The target is small nuclear ribonucleoprotein G from amniotes, a member of the Sm protein ring of the spliceosome.

Target sequence: MSKAHPPELKKFMDKKLSLKLNGGRLVQGILRGFDPFMNLVIDECVEMATSGQQNNIGMVVIRGNSIIMLEALERV

The binder is a nanobody, which starts as: QVQLQESGGGLVQAGGSLRLSCTTSGRTDDLDFLSWFRQAPGEEREFVGAIVLFMDETYYADSVKGRFTISRDNAKNTFYLQMNSLKTEDTAVYYCAAGEGLASLRESSYPYWGQGTQVTVSS

Here is the predicted structure of the unmutated complex.
């Protein structure tokens, strides 16, 4: 799937990302950390509900195997 | 199931140091993070800090940054909270907690908690 390599993730550090996860979940937040397997720490994470409601969930871990798509919302 | 047990609490003078331990057992393979919380009498549990297990990266509440350090010893299945430059406002029962998935590191809705250990900082 469309997973970034660890070197590519370094340029996204402290940048706002949009993530599409398994099960159709959509979250946005600030990249604070990662490992070689695309496991991420995301701060100020907001989940975008299908209703249009935004749910602030704070700092979270996202497992790399849950990520379908990742894109930067800020210039890197 | 995961079991957590804190130890190392006690009485210490302001400016002093204390190291807390949290020993883990059970099915720990699915855990993503371990957090420390504290609770003073009559107050809500307050986030202190967390360690993200896949990268050993730590995060702290602003009130303890630079004074508290989280570390781990995998051989002993133990996590530590090193508390330096203690203040009377650090007096509380300290808890370790563990979670997985999209649970927030800073919220107290974790599925696994220890029983707590009392820390008292005297002036």
């Amino acid at each position: 799937m469309s997973k970034a390599h660890p070197p590519e993730l370094k340029k996204f550090m402290d940048k706002k990302l949009s993530l599409k996860l398994n099960g159709g979940r959509l979250v946005q937040g600030i990249l604070r950390g990662f490992d070689p397997f695309m496991n991420l720490v995301i701060d100020e994470c907001v989940e975008m509900a299908t209703s249009g409601q935004q749910n602030n969930i704070g700092m979270v871990v996202i497992r790399g195997n849950s990520i379908i798509m990742l894109e930067a919302l800020e210039r890197v | 199931q995961v079991q957590l047990q804190e130890s190392g609490g006690g009485l210490v003078q302001a400016g002093g140091s204390l190291r807390l331990s949290c020993t883990t057992s059970g099915r720990t393979d699915d855990l993503d993070f371990l957090s420390w919380f504290r609770q003073a009498p009559g107050e809500e549990r307050e986030f202190v800090g967390a360690i993200v297990l896949f990268m050993d990266e730590t995060y702290y509440a602003d009130s303890v940054k630079g004074r508290f350090t989280i570390s781990r010893d995998n051989a002993k299945n133990t996590f530590y909270l090193q508390m330096n430059s203690l203040k009377t406002e650090d007096t509380a029962v300290y808890y370790c907690a563990a979670g997985e998935g999209l649970a927030s590191l800073r919220e107290s809705s974790y599925p696994y908690w220890g029983q707590g250990t009392q820390v008292t900082v005297s002036s």

The site lies mostly on the target's strands, taking in Gly33 to Asp35, Asn39 to Val41, and a stretch around Met59, Val60 and Val61. Numbering runs sequentially along each chain and follows no antibody scheme. All structures and binding effects here are computed estimates that have not been tested by experiment. Each mutant is made from the working design, the best one so far, and compared with it.

Q: In deciding what to keep, should we expect the Gly101Ser mutant to bind worse than the starting design?

A: Yes, it is predicted to bind worse. Gly101, in the binder's CDR3, only grazes target Val61, and with serine the complex has no reliable modelled arrangement. The loop may need glycine's small size or backbone freedom here.

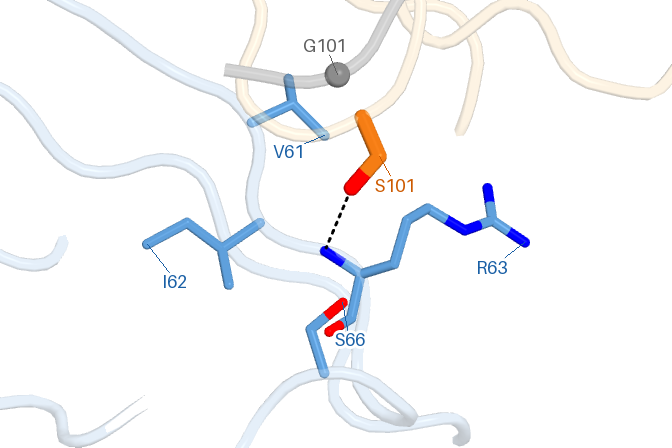
Gly101Ser near target Val61, Ile62, Arg63 and Ser66, with the old side chain gray, the new one orange and target residues blue. Throughout, dashed lines are the polar contacts of just the one model drawn; only those that persist from model to model count as bonds in the text.

Q: My colleague thinks Asp32Trp with Val52Tyr should bind more poorly than the working design. Do you agree?

A: Yes, predicted binding is far poorer. The binder's Asp32, in CDR1, rests on target Val61 and forms a salt bridge with Arg63, while its Val52, in CDR2, lies against target Val41 and Val61. The mutant cannot be placed with confidence. Lost charge pairing or crowding by the rings could be responsible, but the mutations cannot be judged separately.

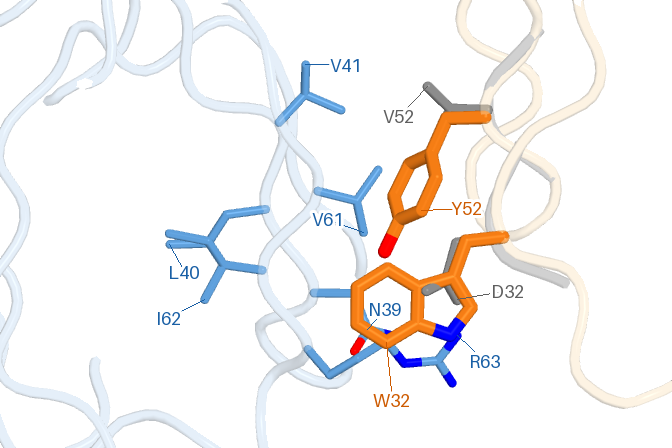
Asp32Trp and Val52Tyr laid onto the earlier pose, near target Val41, Val61 and Arg63.

Q: Up, down or flat: how does Leu102Asn affect predicted binding?

A: Up. In CDR3, leucine leans on target Val60 and Ile62. Asparagine instead lies against target Arg63 and hydrogen-bonds to its backbone and to Ser66, while pairing backbone to backbone with Val61. The binder's Ala103 and Ser104 gain hydrogen bonds to the target backbone at Val61 and Met59, respectively. This network seems to outweigh a lost salt bridge between binder Arg106 and target Asp43. The mutant becomes the working design.

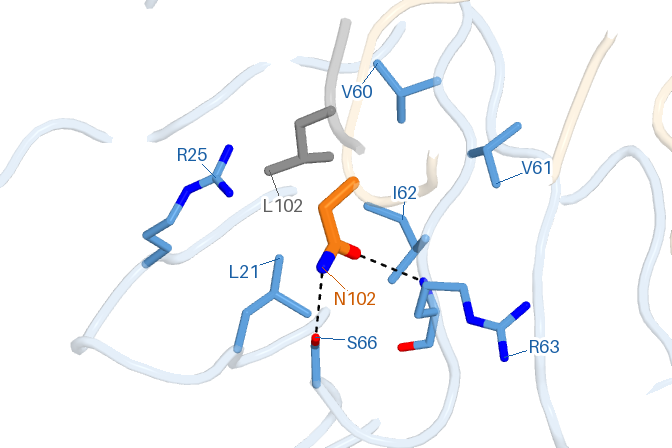
Leu102Asn among target Val60, Val61, Ile62, Arg63 and Ser66.

Q: Is predicted binding diminished in the Leu105Trp mutant?

A: Yes, greatly. Leu105 in CDR3 makes a backbone hydrogen bond with target Met59 and nestles against Met59 and Val61. With tryptophan, no dependable binding geometry emerges, which suggests that the large ring does not fit where the backbones meet.

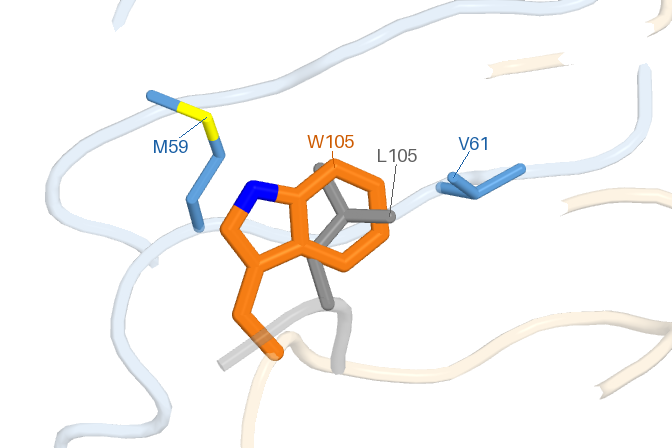
Leu105Trp beside target Met59 and Val61.

Q: True or false: Phe54Thr is expected to outperform the working design.

A: False, the two are predicted to tie, and Phe54 stays. This CDR2 ring covers target Asp35, Asn39, Leu40, Val41 and Val61. Threonine instead hydrogen-bonds to Asp35 and Asn39, and binder Met55 spreads onto those residues and target Leu40, although binder Asn102 loses some contact. The new interactions apparently compensate for the missing ring.

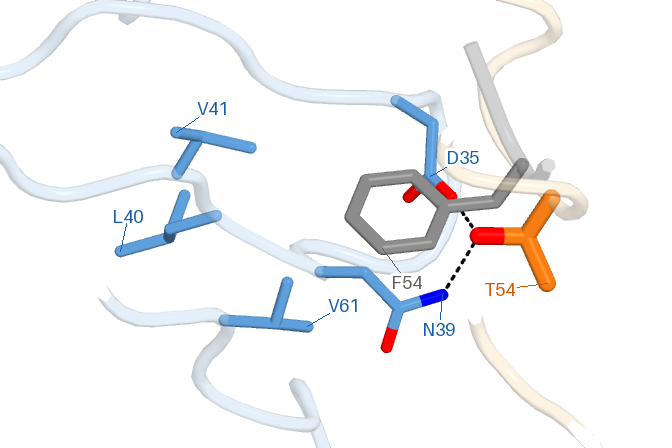
Phe54Thr with target Asp35, Asn39, Leu40, Val41 and Val61.

Q: Relative to the working design, is Arg106Trp modelled as a tighter or a looser binder?

A: Looser. Either side chain at this CDR3 position touches target Met59, so the ring finds no new partner, and binder Asn102 stops resting against target Arg63. Positive charge near target Asp43 may help even without a steady salt bridge.

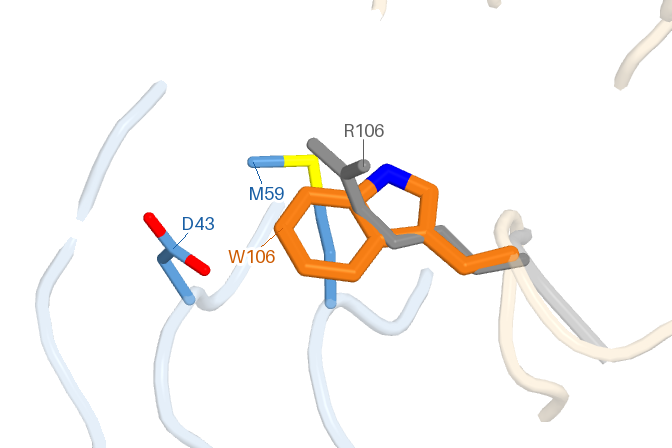
Arg106Trp near target Asp43 and Met59.

Q: As we choose what to keep, should Leu105Phe be expected to bind worse than the working design?

A: Yes, the prediction is worse. Phenylalanine preserves leucine's contacts with target Met59 and Val61, but the binder's Asn102 and Ser104 lose hydrogen bonds to the target backbone, and its Phe54 leaves target Leu40. Binder Arg106 does reach target Asn56 and Ile57. Again an aromatic ring here appears to disturb the seating of CDR3.

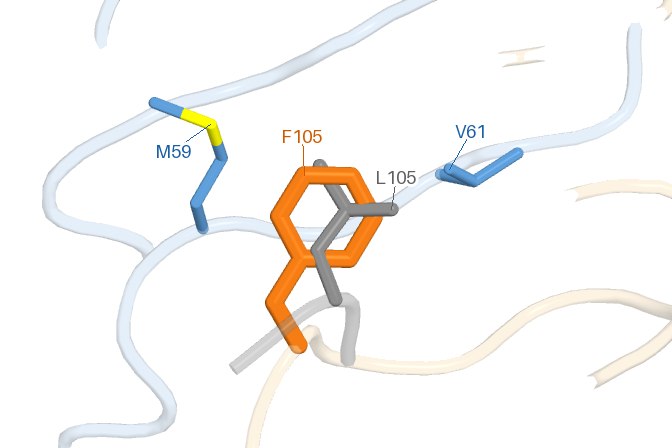
Leu105Phe against target Met59 and Val61.

Q: Is it true, as my colleague expects, that Gly101Lys binds more poorly?

A: Yes, far more poorly by prediction. The binder's glycine just brushes target Val61 and Arg63, and the lysine mutant has no trustworthy placement. As with serine, replacing glycine may strain CDR3, and a positive charge near target Arg63 could add repulsion.

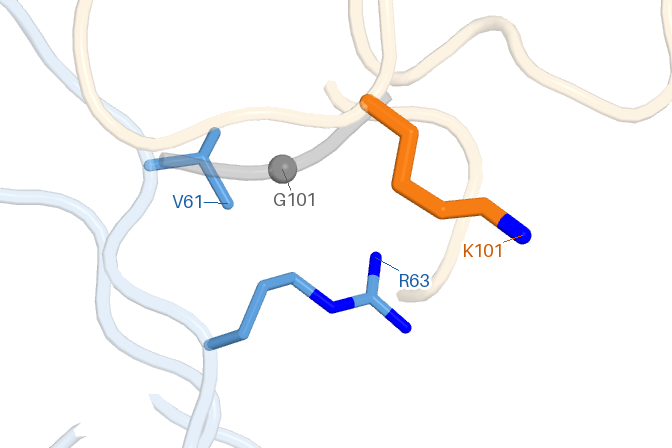
Gly101Lys near target Val61 and Arg63.

Q: Does computed binding go up, go down or stay flat with Ala103Gly?

A: Up. Both residues at this CDR3 position share a backbone hydrogen bond with target Val61, and the binder's Asn102 and Ser104 actually lose bonds to the target backbone. The contacts do not explain the gain, though glycine may let the loop sit with less strain. Ala103Gly joins Leu102Asn in the working design.

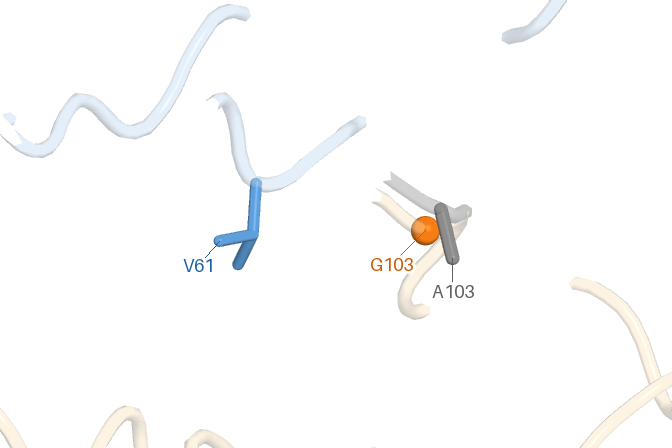
Ala103Gly beside target Val61.

Q: With Gly103 now in the binder, does Arg106Trp diminish predicted binding?

A: Yes, it does. Tryptophan adds target Gly58 to arginine's contact with Met59, but binder Leu105 comes away from target Val61. In both backgrounds, then, the ring seems to unsettle another part of CDR3.

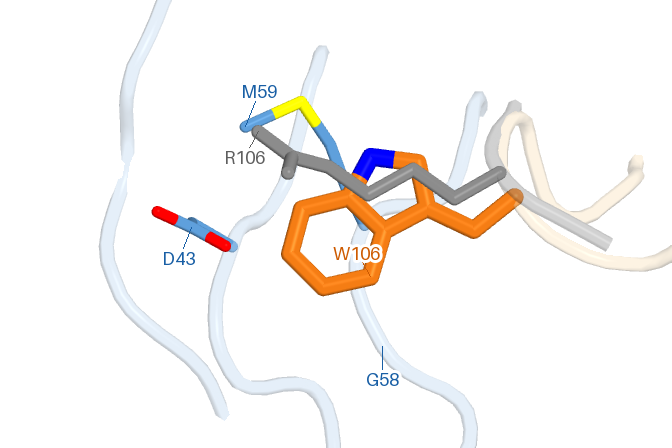
Arg106Trp with target Asp43, Gly58 and Met59.

Q: True or false: Phe33Leu would outperform the working design.

A: False, it is predicted to fall far short. Leucine at this CDR1 position still touches target Val61, but the binder's Leu105 loses that same partner. Its Arg106 shifts from target Met59 to Asn56 and Ile57, and its Asn102 regains a backbone bond with target Val61. These exchanges hardly explain so large a drop; perhaps the ring supports CDR3.

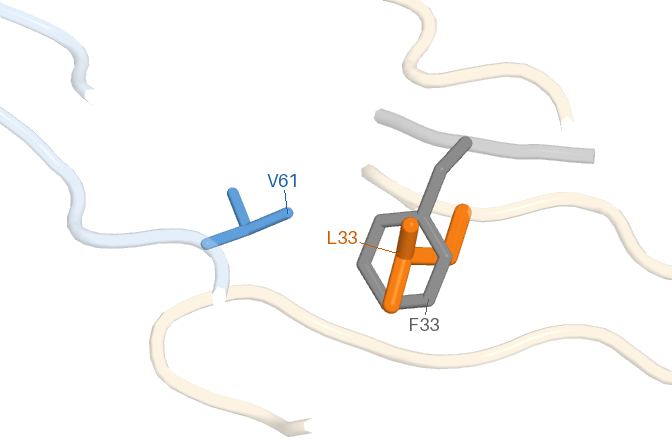
Phe33Leu next to target Val61.

Q: Should Asn102Trp with Ser104Met make a tighter or a looser binder?

A: Much looser, by prediction. In CDR3, Asn102 hydrogen-bonds to target Ser66 and the Arg63 backbone, while the binder's Ser104 skims target Ile57, Met59 and Val60. The mutant's position on the target is uncertain. Losing asparagine's bonds is a plausible cause, but added bulk at either position may contribute.

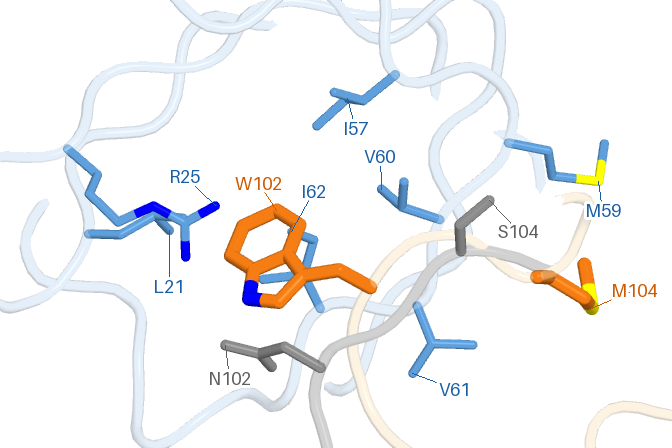
Asn102Trp and Ser104Met laid onto the earlier pose, near target Ile57 and Met59 to Ile62.

Q: Before we decide whether to keep it, should the mutant with Met55Leu and Gly99Asn bind worse than the working design?

A: No, it is expected to bind better. In CDR2, Met55 touches target Gly33, Phe34 and Val41, whereas leucine retains only Gly33. Position 99 in CDR3 has no lasting target contact before or after. In CDR1, Asp32 gains target Val61 and Phe33 gains target Met59 and Val60, although the binder's Asp32, Val52 and Tyr59 shed other packing. The pair may reseat the loops, and both mutations are carried forward.

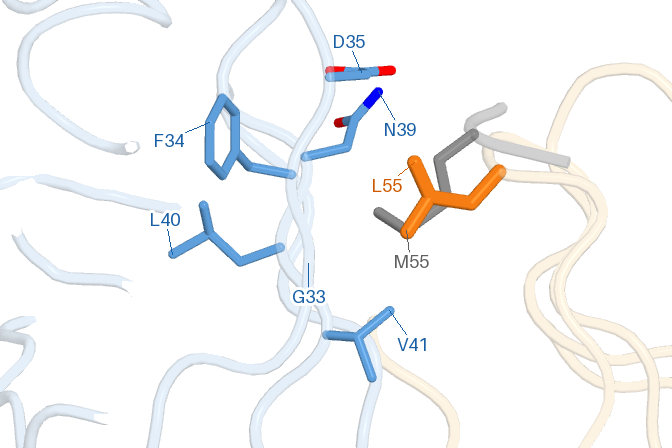
Met55Leu near target Gly33, Phe34 and Val41.

Q: My colleague expects poorer binding from Phe33Asp with Tyr59Asn. What is your opinion?

A: The prediction agrees, by a wide margin. Binder Phe33 covers target Met59, Val60 and Val61, and binder Tyr59, in CDR2, meets target Met59. With both replaced, no convincing complex is modelled. Small polar side chains probably suit this hydrophobic patch poorly, though neither mutation is tested alone.

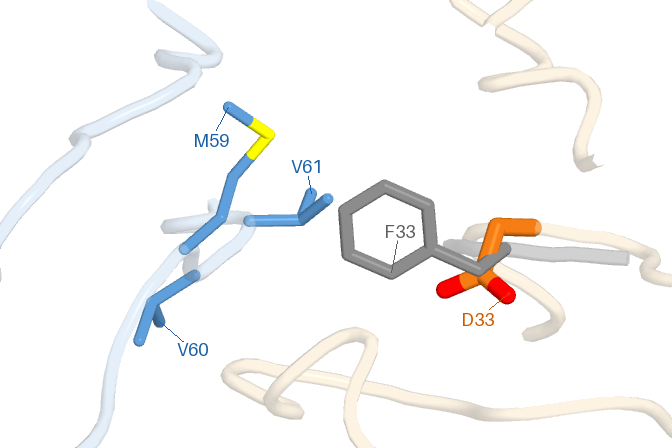
Phe33Asp facing target Met59, Val60 and Val61.

Q: Up, down or flat: what does Arg106Lys do to predicted binding?

A: Flat. The binder's Arg106 now lies on target Ile57 and hydrogen-bonds to the Asn56 backbone. Lysine keeps the packing without the bond, suggesting that a long, positive side chain is enough. Arginine stays.

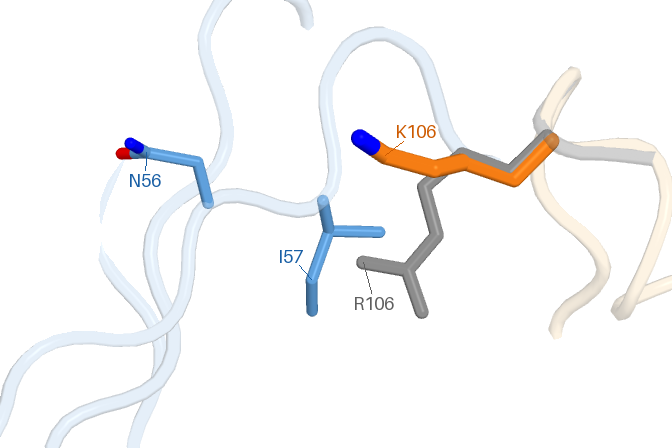
Arg106Lys beside target Asn56 and Ile57.

Q: Is modelled binding diminished by Asp30Tyr with Asp32His?

A: Yes, severely. In CDR1, Asp30 scarcely reaches target Arg63, and tyrosine finds no steady partner. Histidine at binder position 32 touches target Val61 and Arg63 but lacks aspartate's salt bridge. Binder Leu55 gains target Phe34 and Val41, while binder Asn102 leaves target Ile62. Removing negative charge near the arginine is a likely cause, though each mutation's share is unknown.

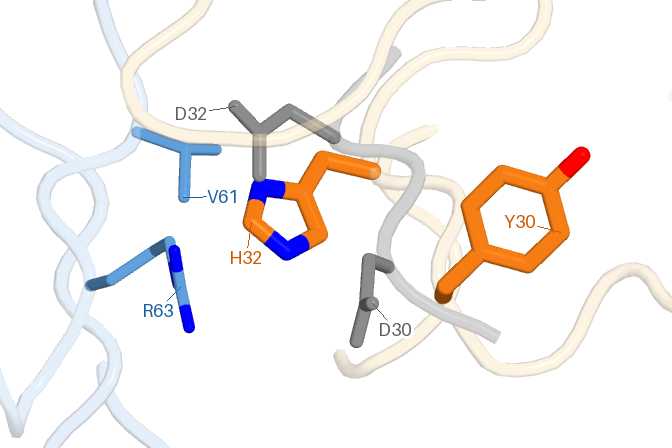
Asp30Tyr and Asp32His near target Val61 and Arg63.

Q: True or false: Asn102Gln with Ser104Tyr would beat the working design.

A: False, it is predicted to do far worse. Glutamine gives up asparagine's contacts with target Ile62, Arg63 and Ser66, and only grazes Val60. Tyrosine meets target Met59 where serine met Val60, and binder Leu105 loses its backbone bond to target Met59. Together the larger residues seem to pry CDR3 from the strand.

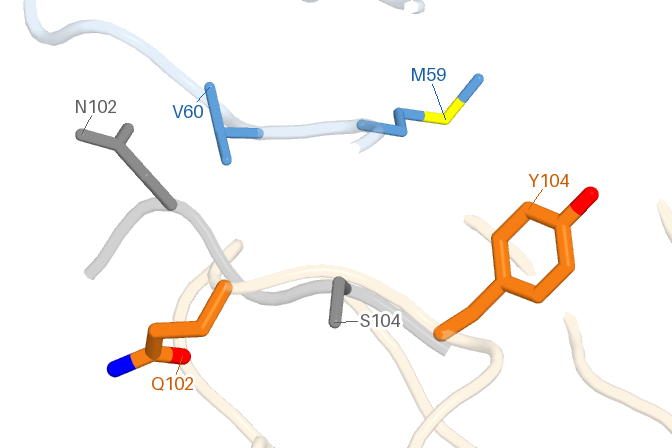
Asn102Gln and Ser104Tyr near target Met59 and Val60, with the old binder laid onto the new pose.

Q: Is Glu107Ala a tighter or a looser binder than the working design?

A: Neither, as predicted affinity is about the same. This CDR3 position makes no persistent target contact with either side chain, which probably explains its tolerance. Glutamate stays.

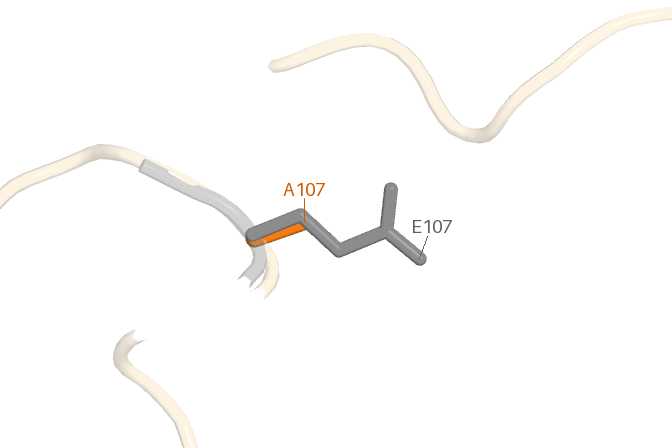
Glu107Ala, with no target residue close enough to draw.

Q: In weighing what to keep, should we expect Leu55Met to bind worse than the working design?

A: No, about the same is predicted, so leucine stays. Both side chains at this CDR2 position touch target Gly33. Since restoring methionine costs little, the earlier paired gain probably owes more to Gly99Asn, perhaps through loop shape.

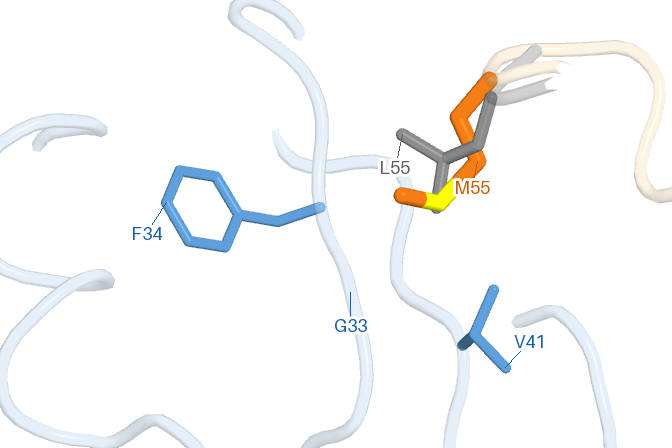
Leu55Met near target Gly33, Phe34 and Val41.

Q: Which design comes out best overall?

A: The one carrying Met55Leu, Gly99Asn, Leu102Asn and Ala103Gly. It is predicted to bind far better than the start, with a confidently modelled interface.

Its sequence: QVQLQESGGGLVQAGGSLRLSCTTSGRTDDLDFLSWFRQAPGEEREFVGAIVLFLDETYYADSVKGRFTISRDNAKNTFYLQMNSLKTEDTAVYYCAANEGNGSLRESSYPYWGQGTQVTVSS

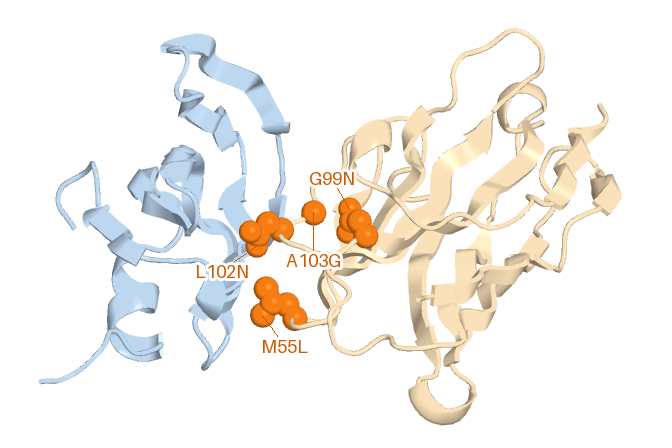
The whole final complex, with the target pale blue, the binder pale orange and side chains that differ from the start as orange spheres.

Q: What does this target want from a binder?

A: The predictions favor a CDR3 that hydrogen-bonds along the target's backbone from Met59 to Arg63. In the binder, that means asparagine at 102, which also reaches target Ser66, glycines at 101 and 103, leucine at 105, and arginine or lysine at 106. Asparagine at 99 may help indirectly.

They also favor keeping the binder's aromatic Phe33 over target Met59 to Val61 and, judging from paired mutations only, its acidic Asp32 beside target Arg63. CDR2 allows some choice: position 54 accepts a packing phenylalanine or a hydrogen-bonding threonine, and 55 accepts leucine or methionine.

The predictions disfavor aromatic rings at binder positions 105 and 106, replacing Gly101, enlarging 102 and 104 together, and stripping CDR1 of its ring or its negative charge.